Mutating a nanobody against a FeoA-like domain

The target was a ferrous iron transporter FeoA-like domain-containing protein from Chloroflexota: MVLIDAECGQSVRIISYTGGHGVISKLRQLSLMPGDSVQIVKKAPLRGPVLIESQGRSVALGRGIAARVQVEVI

The starting binder was a nanobody (VHH): QVQLQESGGGLVQAGGSLRLSCAASGSIFIPLPIGWYRQAPGKQRELLASITYFGRTNYADSVKDRFTISRDNAKNTVYLQINSLKPEDTAVYYCNSIVLAYDYGRYDYWGQGTQVTVSS

Folding the sequences together gives this model.
């Protein structure tokens, strides 16, 4: 499944990304790497960003980027 | 936009306790991770404790036995219980939230601060 489709409160593990080097590089700068676990905090209304918690940090991703992150529910 | 408001400071005798509150508000609000900092006159601001949305906590070693951070997500409020206060705990106490954004780097949100004064 993709990260945008996970429900608020779910924990998921990152499997992979779809996208070019720029997307992958930015996700690595945010410490969002394959094997990492994240929790879905909230999806802002009106197609706003997705807020997740990863390794004690809060990260906001646009929904387009959240659709490029492959995850599995854990 | 997020707004943070601290409260609960004041004058207290050494050995006393206070409970500080950090209330978050804004047009779309989401419980946020909160860090508590303090800054005494002439000193650098120091991180004391932090709590994530899901309740994971961290403490500076200097305060971990005396300070307790907690949150009430229904009220969008984070508390810092500060016990066994000493005159060297006198400072302005701030709450802060940091969000890392994919497109824009990072956003820092700060409250105005609440004064804690510990008399000997």
């Amino acid at each position: 499944m993709v990260l945008i489709d996970a429900e608020c409160g779910q924990s998921v593990r990152i499997i992979s990304y779809t996208g070019g080097h720029g997307v992958i590089s930015k996700l690595r700068q945010l410490s969002l790497m394959p094997g990492d676990s994240v929790q879905i905090v909230k999806k802002a209304p009106l197609r706003g960003p997705v807020l997740i918690e990863s390794q004690g940090r809060s990260v906001a991703l646009g929904r387009g980027i959240a659709a490029r992150v492959q995850v599995e529910v854990i | 936009q997020v707004q943070l408001q601290e409260s609960g400071g004041g004058l207290v005798q050494a050995g006393g306790s206070l409970r500080l509150s950090c209330a978050a508000s804004g047009s779309i609000f989401i419980p946020l991770p909160i860090g508590w900092y303090r800054q005494a006159p002439g000193k650098q601001r120091e991180l004391l404790a932090s709590i994530t949305y899901f309740g994971r906590t961290n403490y500076a070693d200097s305060v971990k036995d005396r300070f307790t951070i907690s949150r009430d997500n229904a009220k969008n409020t984070v508390y810092l219980q500060i016990n066994s206060l000493k005159p060297e705990d006198t400072a302005v106490y701030y709450c802060n939230s940091i969000v890392l954004a994919y497109d824009y780097g990072r956003y820092d949100y700060w409250g105005q601060g609440t004064q804690v004064t510990v008399s000997s």

The site combined target strands, including Gln39 to Lys42 and Arg57 to Leu61, with a helical patch formed by Lys26, Leu27, Leu30 and Ile65. Numbering runs sequentially along each chain and follows no antibody scheme. All structures and binding changes here were computed, and none was measured. Each round mutated the best nanobody so far, called the template, and was compared with it. Mutations were carried forward only where stated.

Round 1 tried L100V in CDR3. Leu100 lay against the target's Leu30 and Arg57, and its backbone hydrogen-bonded to those of Ser58 and Ala60. Introducing L100V decreased the predicted affinity, and no reliable pose emerged. Valine is shorter and branches next to the backbone, so it may have fitted this space poorly.

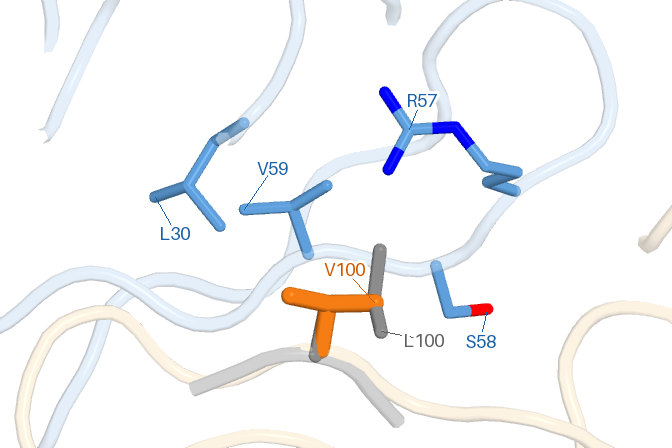
L100V, with the old side chain gray, the new one orange, and target residues including Leu30 and Arg57 blue. These views use one predicted model apiece and draw its polar contacts as dashes; the text follows the consensus of the predictions, so the two can differ.

Round 2 combined L32Y/Y102I. Leu32 in CDR1 had no steady contact, whereas Tyr102 in CDR3 rested on the target's helical patch and Leu61 and made a backbone hydrogen bond to Ala60. Under this pair, predicted binding was worse and the pose uncertain. Isoleucine may have suited the patch poorly, but either mutation could have been responsible.

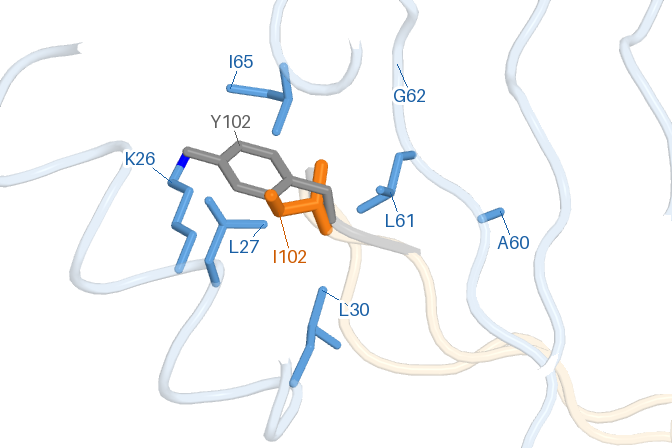
Y102I near target Lys26, Leu27, Leu30 and Ile65.

Round 3 made T52V/Y53H in CDR2. Thr52 hydrogen-bonded to the target's Glu53 and touched Gly56, while Tyr53 lay on Val41 and bonded to Glu53 through its backbone. The computed call was unfavorable, with no dependable pose. Valine lacks threonine's hydroxyl and histidine offers less hydrophobic surface than tyrosine, so both may have contributed.

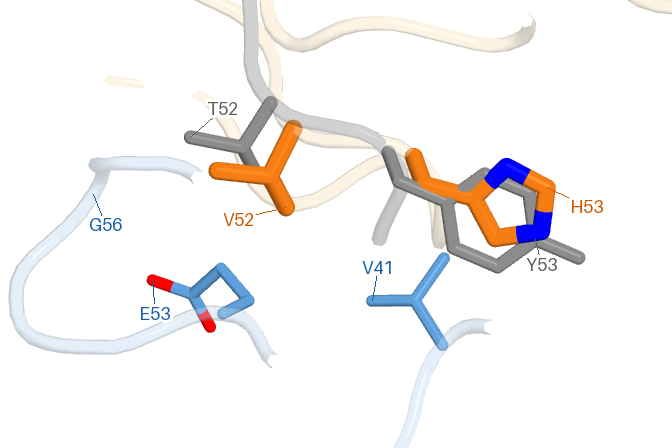
T52V/Y53H near target Val41, Glu53 and Gly56.

Round 4 tested L100R/D103V, replacing the leucine beside target Leu30 and Arg57 and a CDR3 aspartate with no lasting contact. Introducing them sharply decreased the predicted affinity and left the pose unresolved. A positive charge next to Arg57 was a plausible cause, though it was not tested alone.

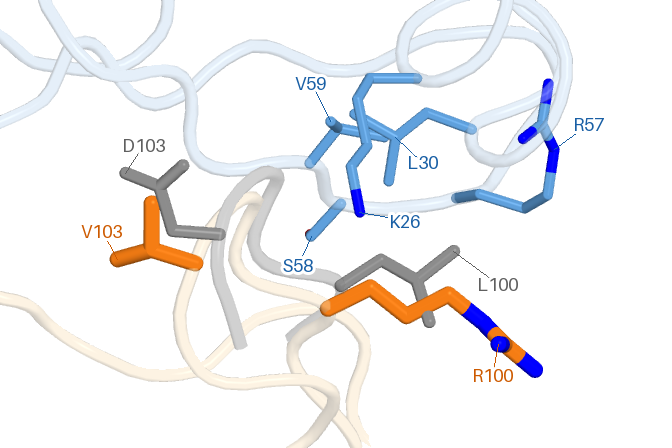
L100R/D103V near target Lys26, Leu30 and Arg57.

Round 5 applied Y102L alone to the tyrosine on the target's helical patch. Modelled binding was far worse, and the nanobody could not be placed reliably. Hydrophobicity alone was apparently not enough, and branched leucine may have fitted badly where a flat ring had lain.

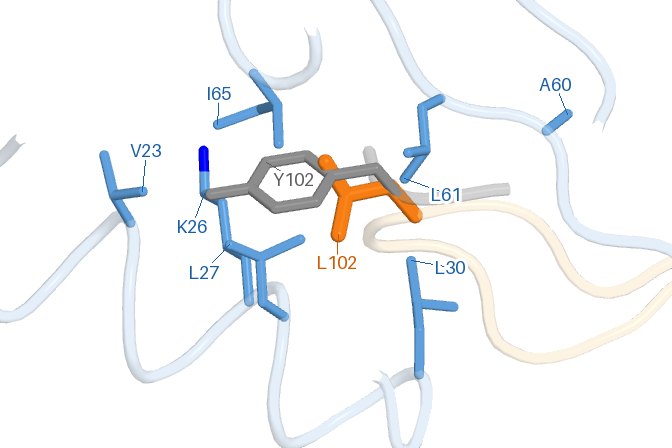
Y102L near target Lys26, Leu27, Leu30 and Leu61.

Round 6 paired I28R/Y102R, changing the same tyrosine and a CDR1 isoleucine that touched target Pro45. The prediction was strongly unfavorable and gave no trustworthy pose. Both mutations put charge on largely nonpolar contacts, and Arg102 might also have been repelled by the target's Lys26.

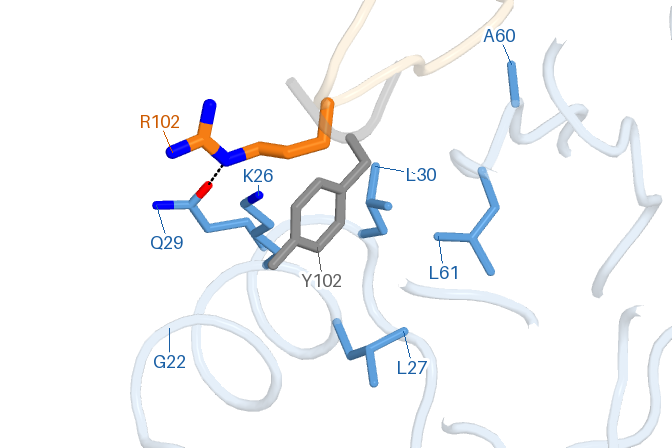
Y102R near target Lys26, Leu27 and Leu30.

Round 7 tried P33G/F54D. Pro33 in CDR1 touched target Ser58, and Phe54 in CDR2 covered Gln39, Ile40, Val41 and Glu53. Introducing the pair greatly decreased the expected affinity, with no settled pose. Aspartate would trade a broad ring for a negative charge near the target's Glu53, while glycine may have loosened CDR1.

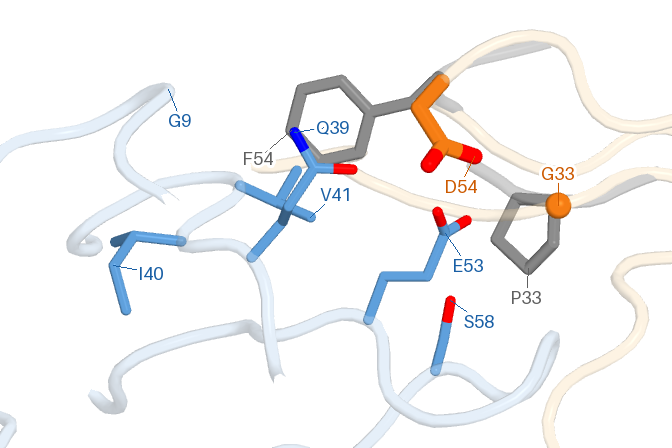
P33G/F54D laid onto the template's pose, near target Val41, Glu53 and Ser58.

Round 8 made I28F/T52I, altering the residues that met target Pro45 and Glu53, respectively. Under these mutations, predicted binding was worse and the placement unclear. Isoleucine may have been too bulky or nonpolar beside the glutamate, although the phenylalanine's effect could not be separated.

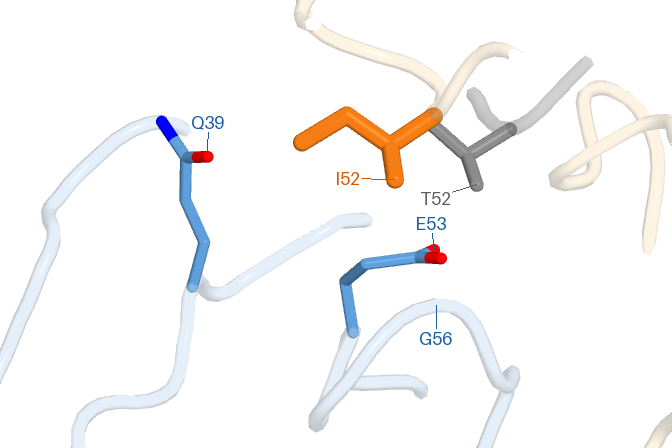
T52I near target Gln39, Glu53 and Gly56.

Round 9 combined Y53S/I98F. Tyr53 leaned on target Val41, and Ile98 in CDR3 had no consistent contact. The computed call was strongly unfavorable, and no convincing pose was found. Serine would cover little of Val41, and the larger phenylalanine might have disturbed CDR3.

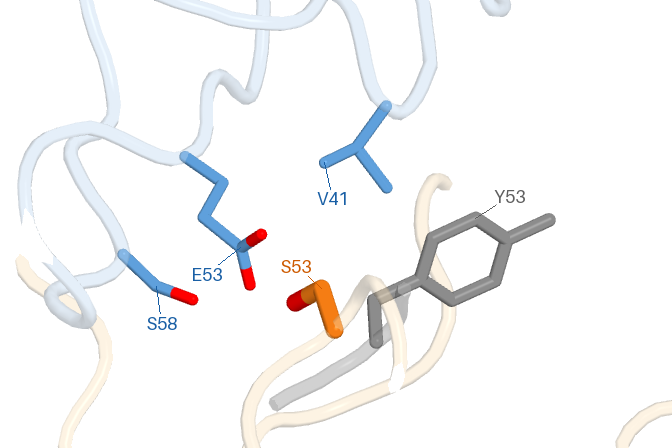
Y53S laid onto the template's pose, near target Val41, Glu53 and Ser58.

Round 10 tested T52H alone, at the threonine bonded to target Glu53. Introducing it decreased the predicted affinity and left the pose in doubt. Histidine can form hydrogen bonds too, so this position seemed to prefer a polar side chain that was also small.

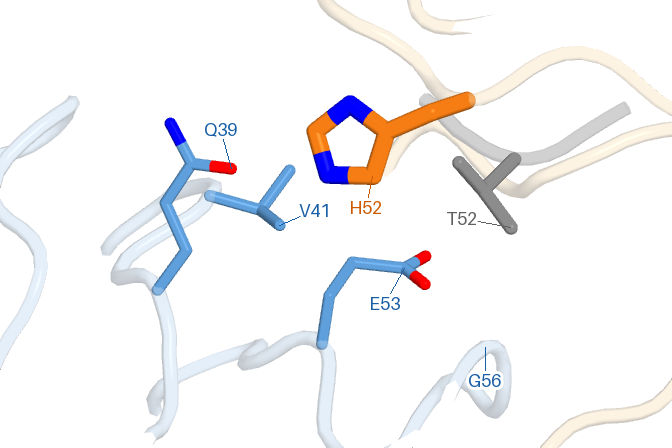
T52H near target Glu53 and Gly56.

Round 11 paired P33L/L100F, at the proline on target Ser58 and the leucine on Leu30 and Arg57. Modelled binding was essentially unaffected, and the template stayed. Phe100 kept the Arg57 contact and the backbone bonds but lost Leu30. The nanobody's Leu33 made a backbone hydrogen bond to target Ser58, and its Leu32 reached Val41 and Ser58. These gains may have offset the loss.

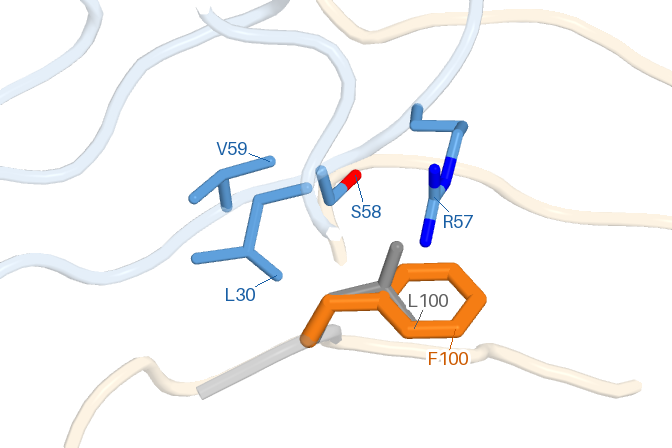
L100F near target Leu30, Arg57 and Ser58.

Round 12 tried Y102H at the tyrosine on the target's helical patch. The prediction was unfavorable, without a reliable pose. Histidine kept a ring, but one perhaps too polar to sit among the target's Leu27, Leu30 and Leu61.

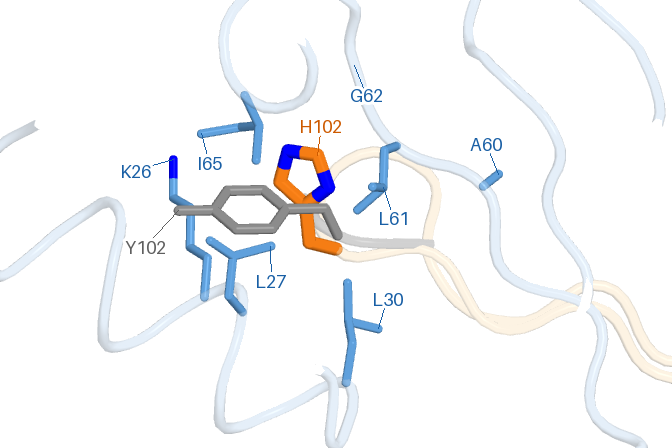
Y102H near target Leu27, Leu30, Leu61 and Ile65.

Round 13 made V99H/L100G in CDR3. Val99 only grazed target Leu51, Ser58 and Ala60, while Leu100 lay on Leu30 and Arg57 and paired with the strand. Introducing both sharply decreased the computed affinity, and the pose was undetermined. Glycine would remove side-chain packing and could loosen the paired backbone, though histidine may have shared the blame.

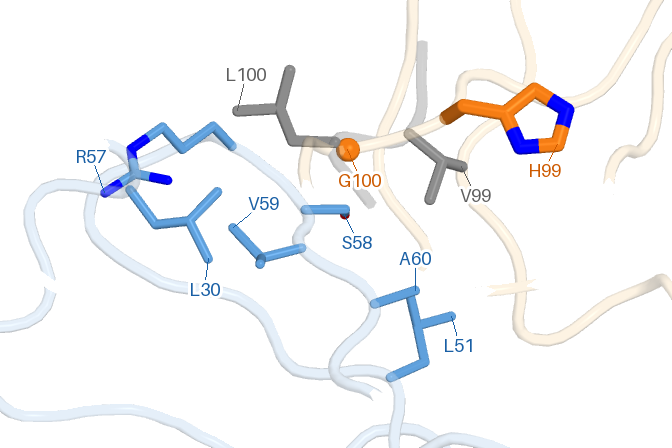
V99H/L100G near target Leu30, Leu51, Ser58 and Ala60.

Round 14 combined I28R/P33E at the CDR1 residues touching target Pro45 and Ser58. Under this pair, predicted binding was far worse, with no credible pose. Charge may have been unwelcome at either contact. I28R had now appeared in two poor variants, but never alone.

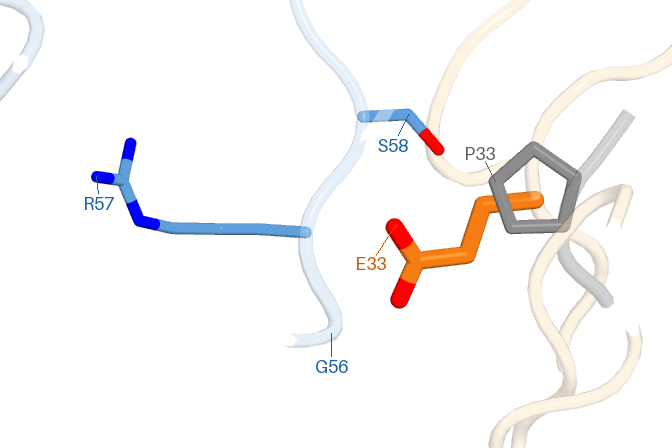
P33E near target Gly56, Arg57 and Ser58.

Round 15 tested V99L, lengthening the valine that skimmed target Leu51, Ser58 and Ala60. The computed call was favorable, and this variant became the template. Leu99 packed against Ser58, while in CDR1 Ile28 gained target Ala44 and Phe29 gained Pro49. The extra carbon probably filled spare room and helped seat the nanobody.

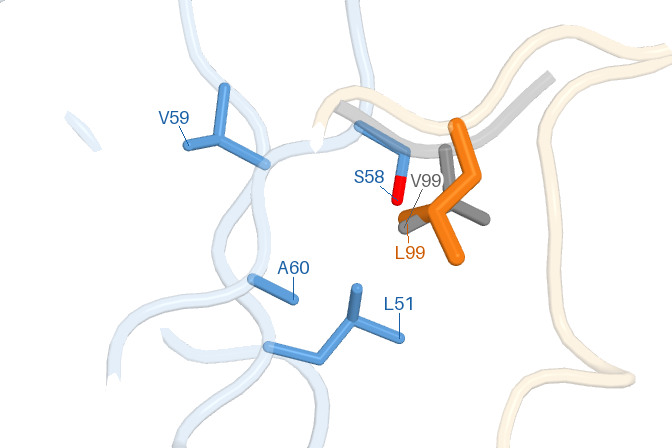
V99L near target Leu51, Ser58 and Ala60.

Round 16 tried F29L/F54S. Phe29 now touched target Pro49, and Phe54 spanned Gly9, Gln39, Ile40, Val41 and Glu53. Introducing the pair greatly decreased the predicted affinity, and no firm pose remained. Removing two aromatic rings probably cost too much packing, though their shares were unknown.

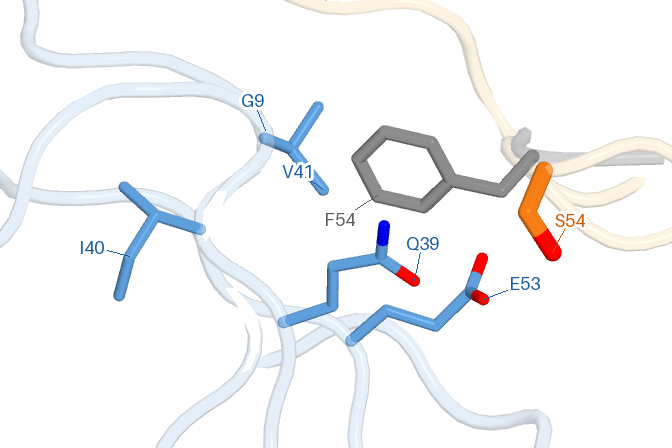
F54S laid onto the template's pose, near target Gln39, Ile40, Val41 and Glu53.

Round 17 made F54Y/Y102A, changing that same Phe54 and the tyrosine on the target's helical patch. Modelled binding was about the same, and the template was kept. Tyr54 retained target Gly9, Gln39 and Val41, while Ala102 touched only Leu30. CDR1 also shifted: Pro31 reached target Val41, Pro33 moved from Ser58 to Glu53 and Arg57, and Ile28 lost Ala44 and a backbone bond to Lys42. The contacts did not explain why losing so much at position 102 was tolerated. Alanine may have avoided the misfit of larger replacements, or Tyr54 may have compensated.

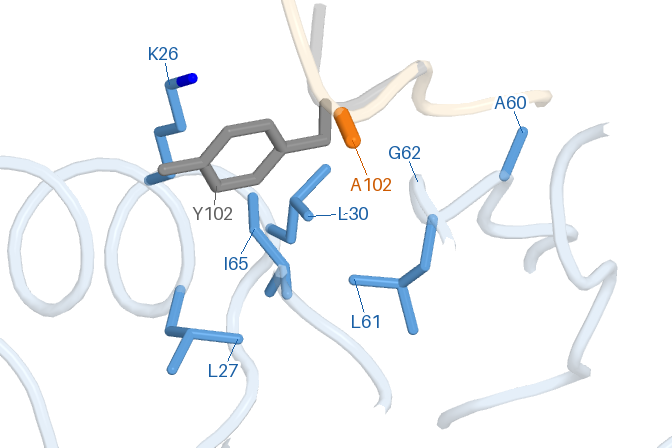
Y102A near target Lys26, Leu30 and Leu61.

Round 18 paired P31D/I98V. Pro31 in CDR1 brushed target Val41, Lys42 and Leu51, and Ile98 now just reached Ser58. The prediction was favorable, and both mutations entered the template. Asp31 formed a salt bridge with target Lys42, and Val98 remained marginal. The nanobody's Leu32 gained target Leu51, while Thr52 lost its hydrogen bond to Glu53. The new charge pair was the likeliest benefit, although it was not isolated.

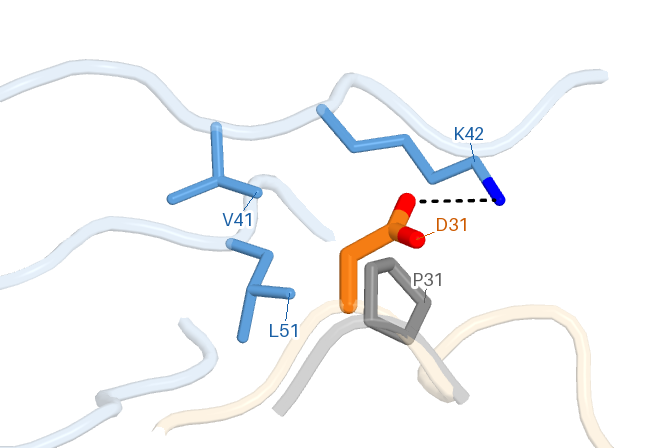
P31D near target Val41, Lys42 and Leu51.

Round 19 tested N58K/A101D. Asn58 in CDR2 had no steady contact, and Ala101 in CDR3 lightly touched target Ala60. Introducing them increased the predicted affinity, and both were kept. Lys58 stayed clear of the target, and Asp101 still only grazed Ala60. Elsewhere, the nanobody's Pro33 gained target Arg57 and its Ile28 lost Ala44. These small shifts did not account for the improvement.

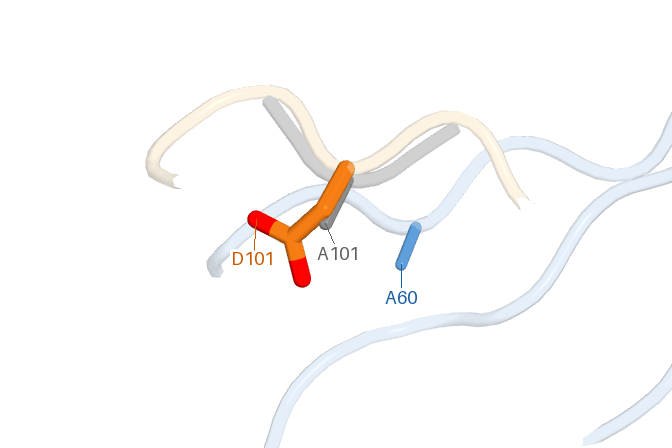
A101D near target Ala60.

The best design carried P31D/N58K/I98V/V99L/A101D. It was predicted to bind far better than the starting nanobody, with a confidently modelled interface in which Thr52 again hydrogen-bonded to target Glu53.

Its sequence was: QVQLQESGGGLVQAGGSLRLSCAASGSIFIDLPIGWYRQAPGKQRELLASITYFGRTKYADSVKDRFTISRDNAKNTVYLQINSLKPEDTAVYYCNSVLLDYDYGRYDYWGQGTQVTVSS

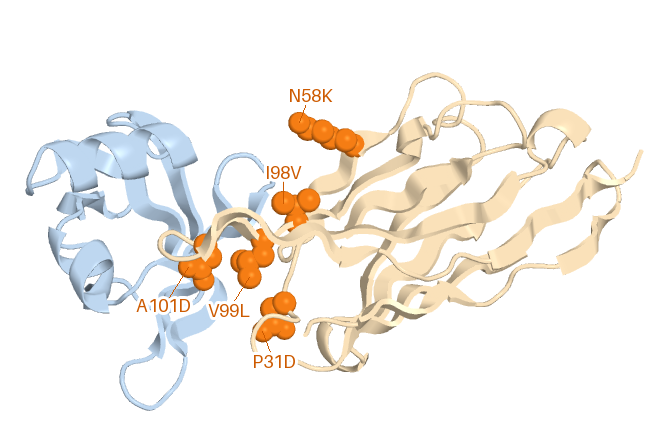
The final complex, with the target pale blue, the nanobody pale orange and the mutated side chains as orange spheres.

For this target, the predictions favor a CDR3 whose backbone pairs with the target's Ser58 and Ala60. They favor leucine at nanobody position 99 against Ser58, and a sizeable hydrophobic residue at 100 beside Leu30 and Arg57. Tyrosine at 102 suited the helical patch, although alanine was tolerated alongside F54Y. In CDR2, they favor small, polar Thr52 beside target Glu53, and aromatic rings at 53 and 54 over Val41 and its neighbors. In CDR1, they favor keeping Phe29 on target Pro49 and placing an acidic residue at 31 opposite Lys42.

The clearest mutations to avoid, each tested alone, were valine at 100, histidine at 52, and leucine or histidine at 102. On the weaker evidence of paired mutations, the predictions also discourage arginine at 28, 100 or 102, glycine at 33 or 100, glutamate at 33, nonpolar residues at 52, and small polar residues at 53 or 54.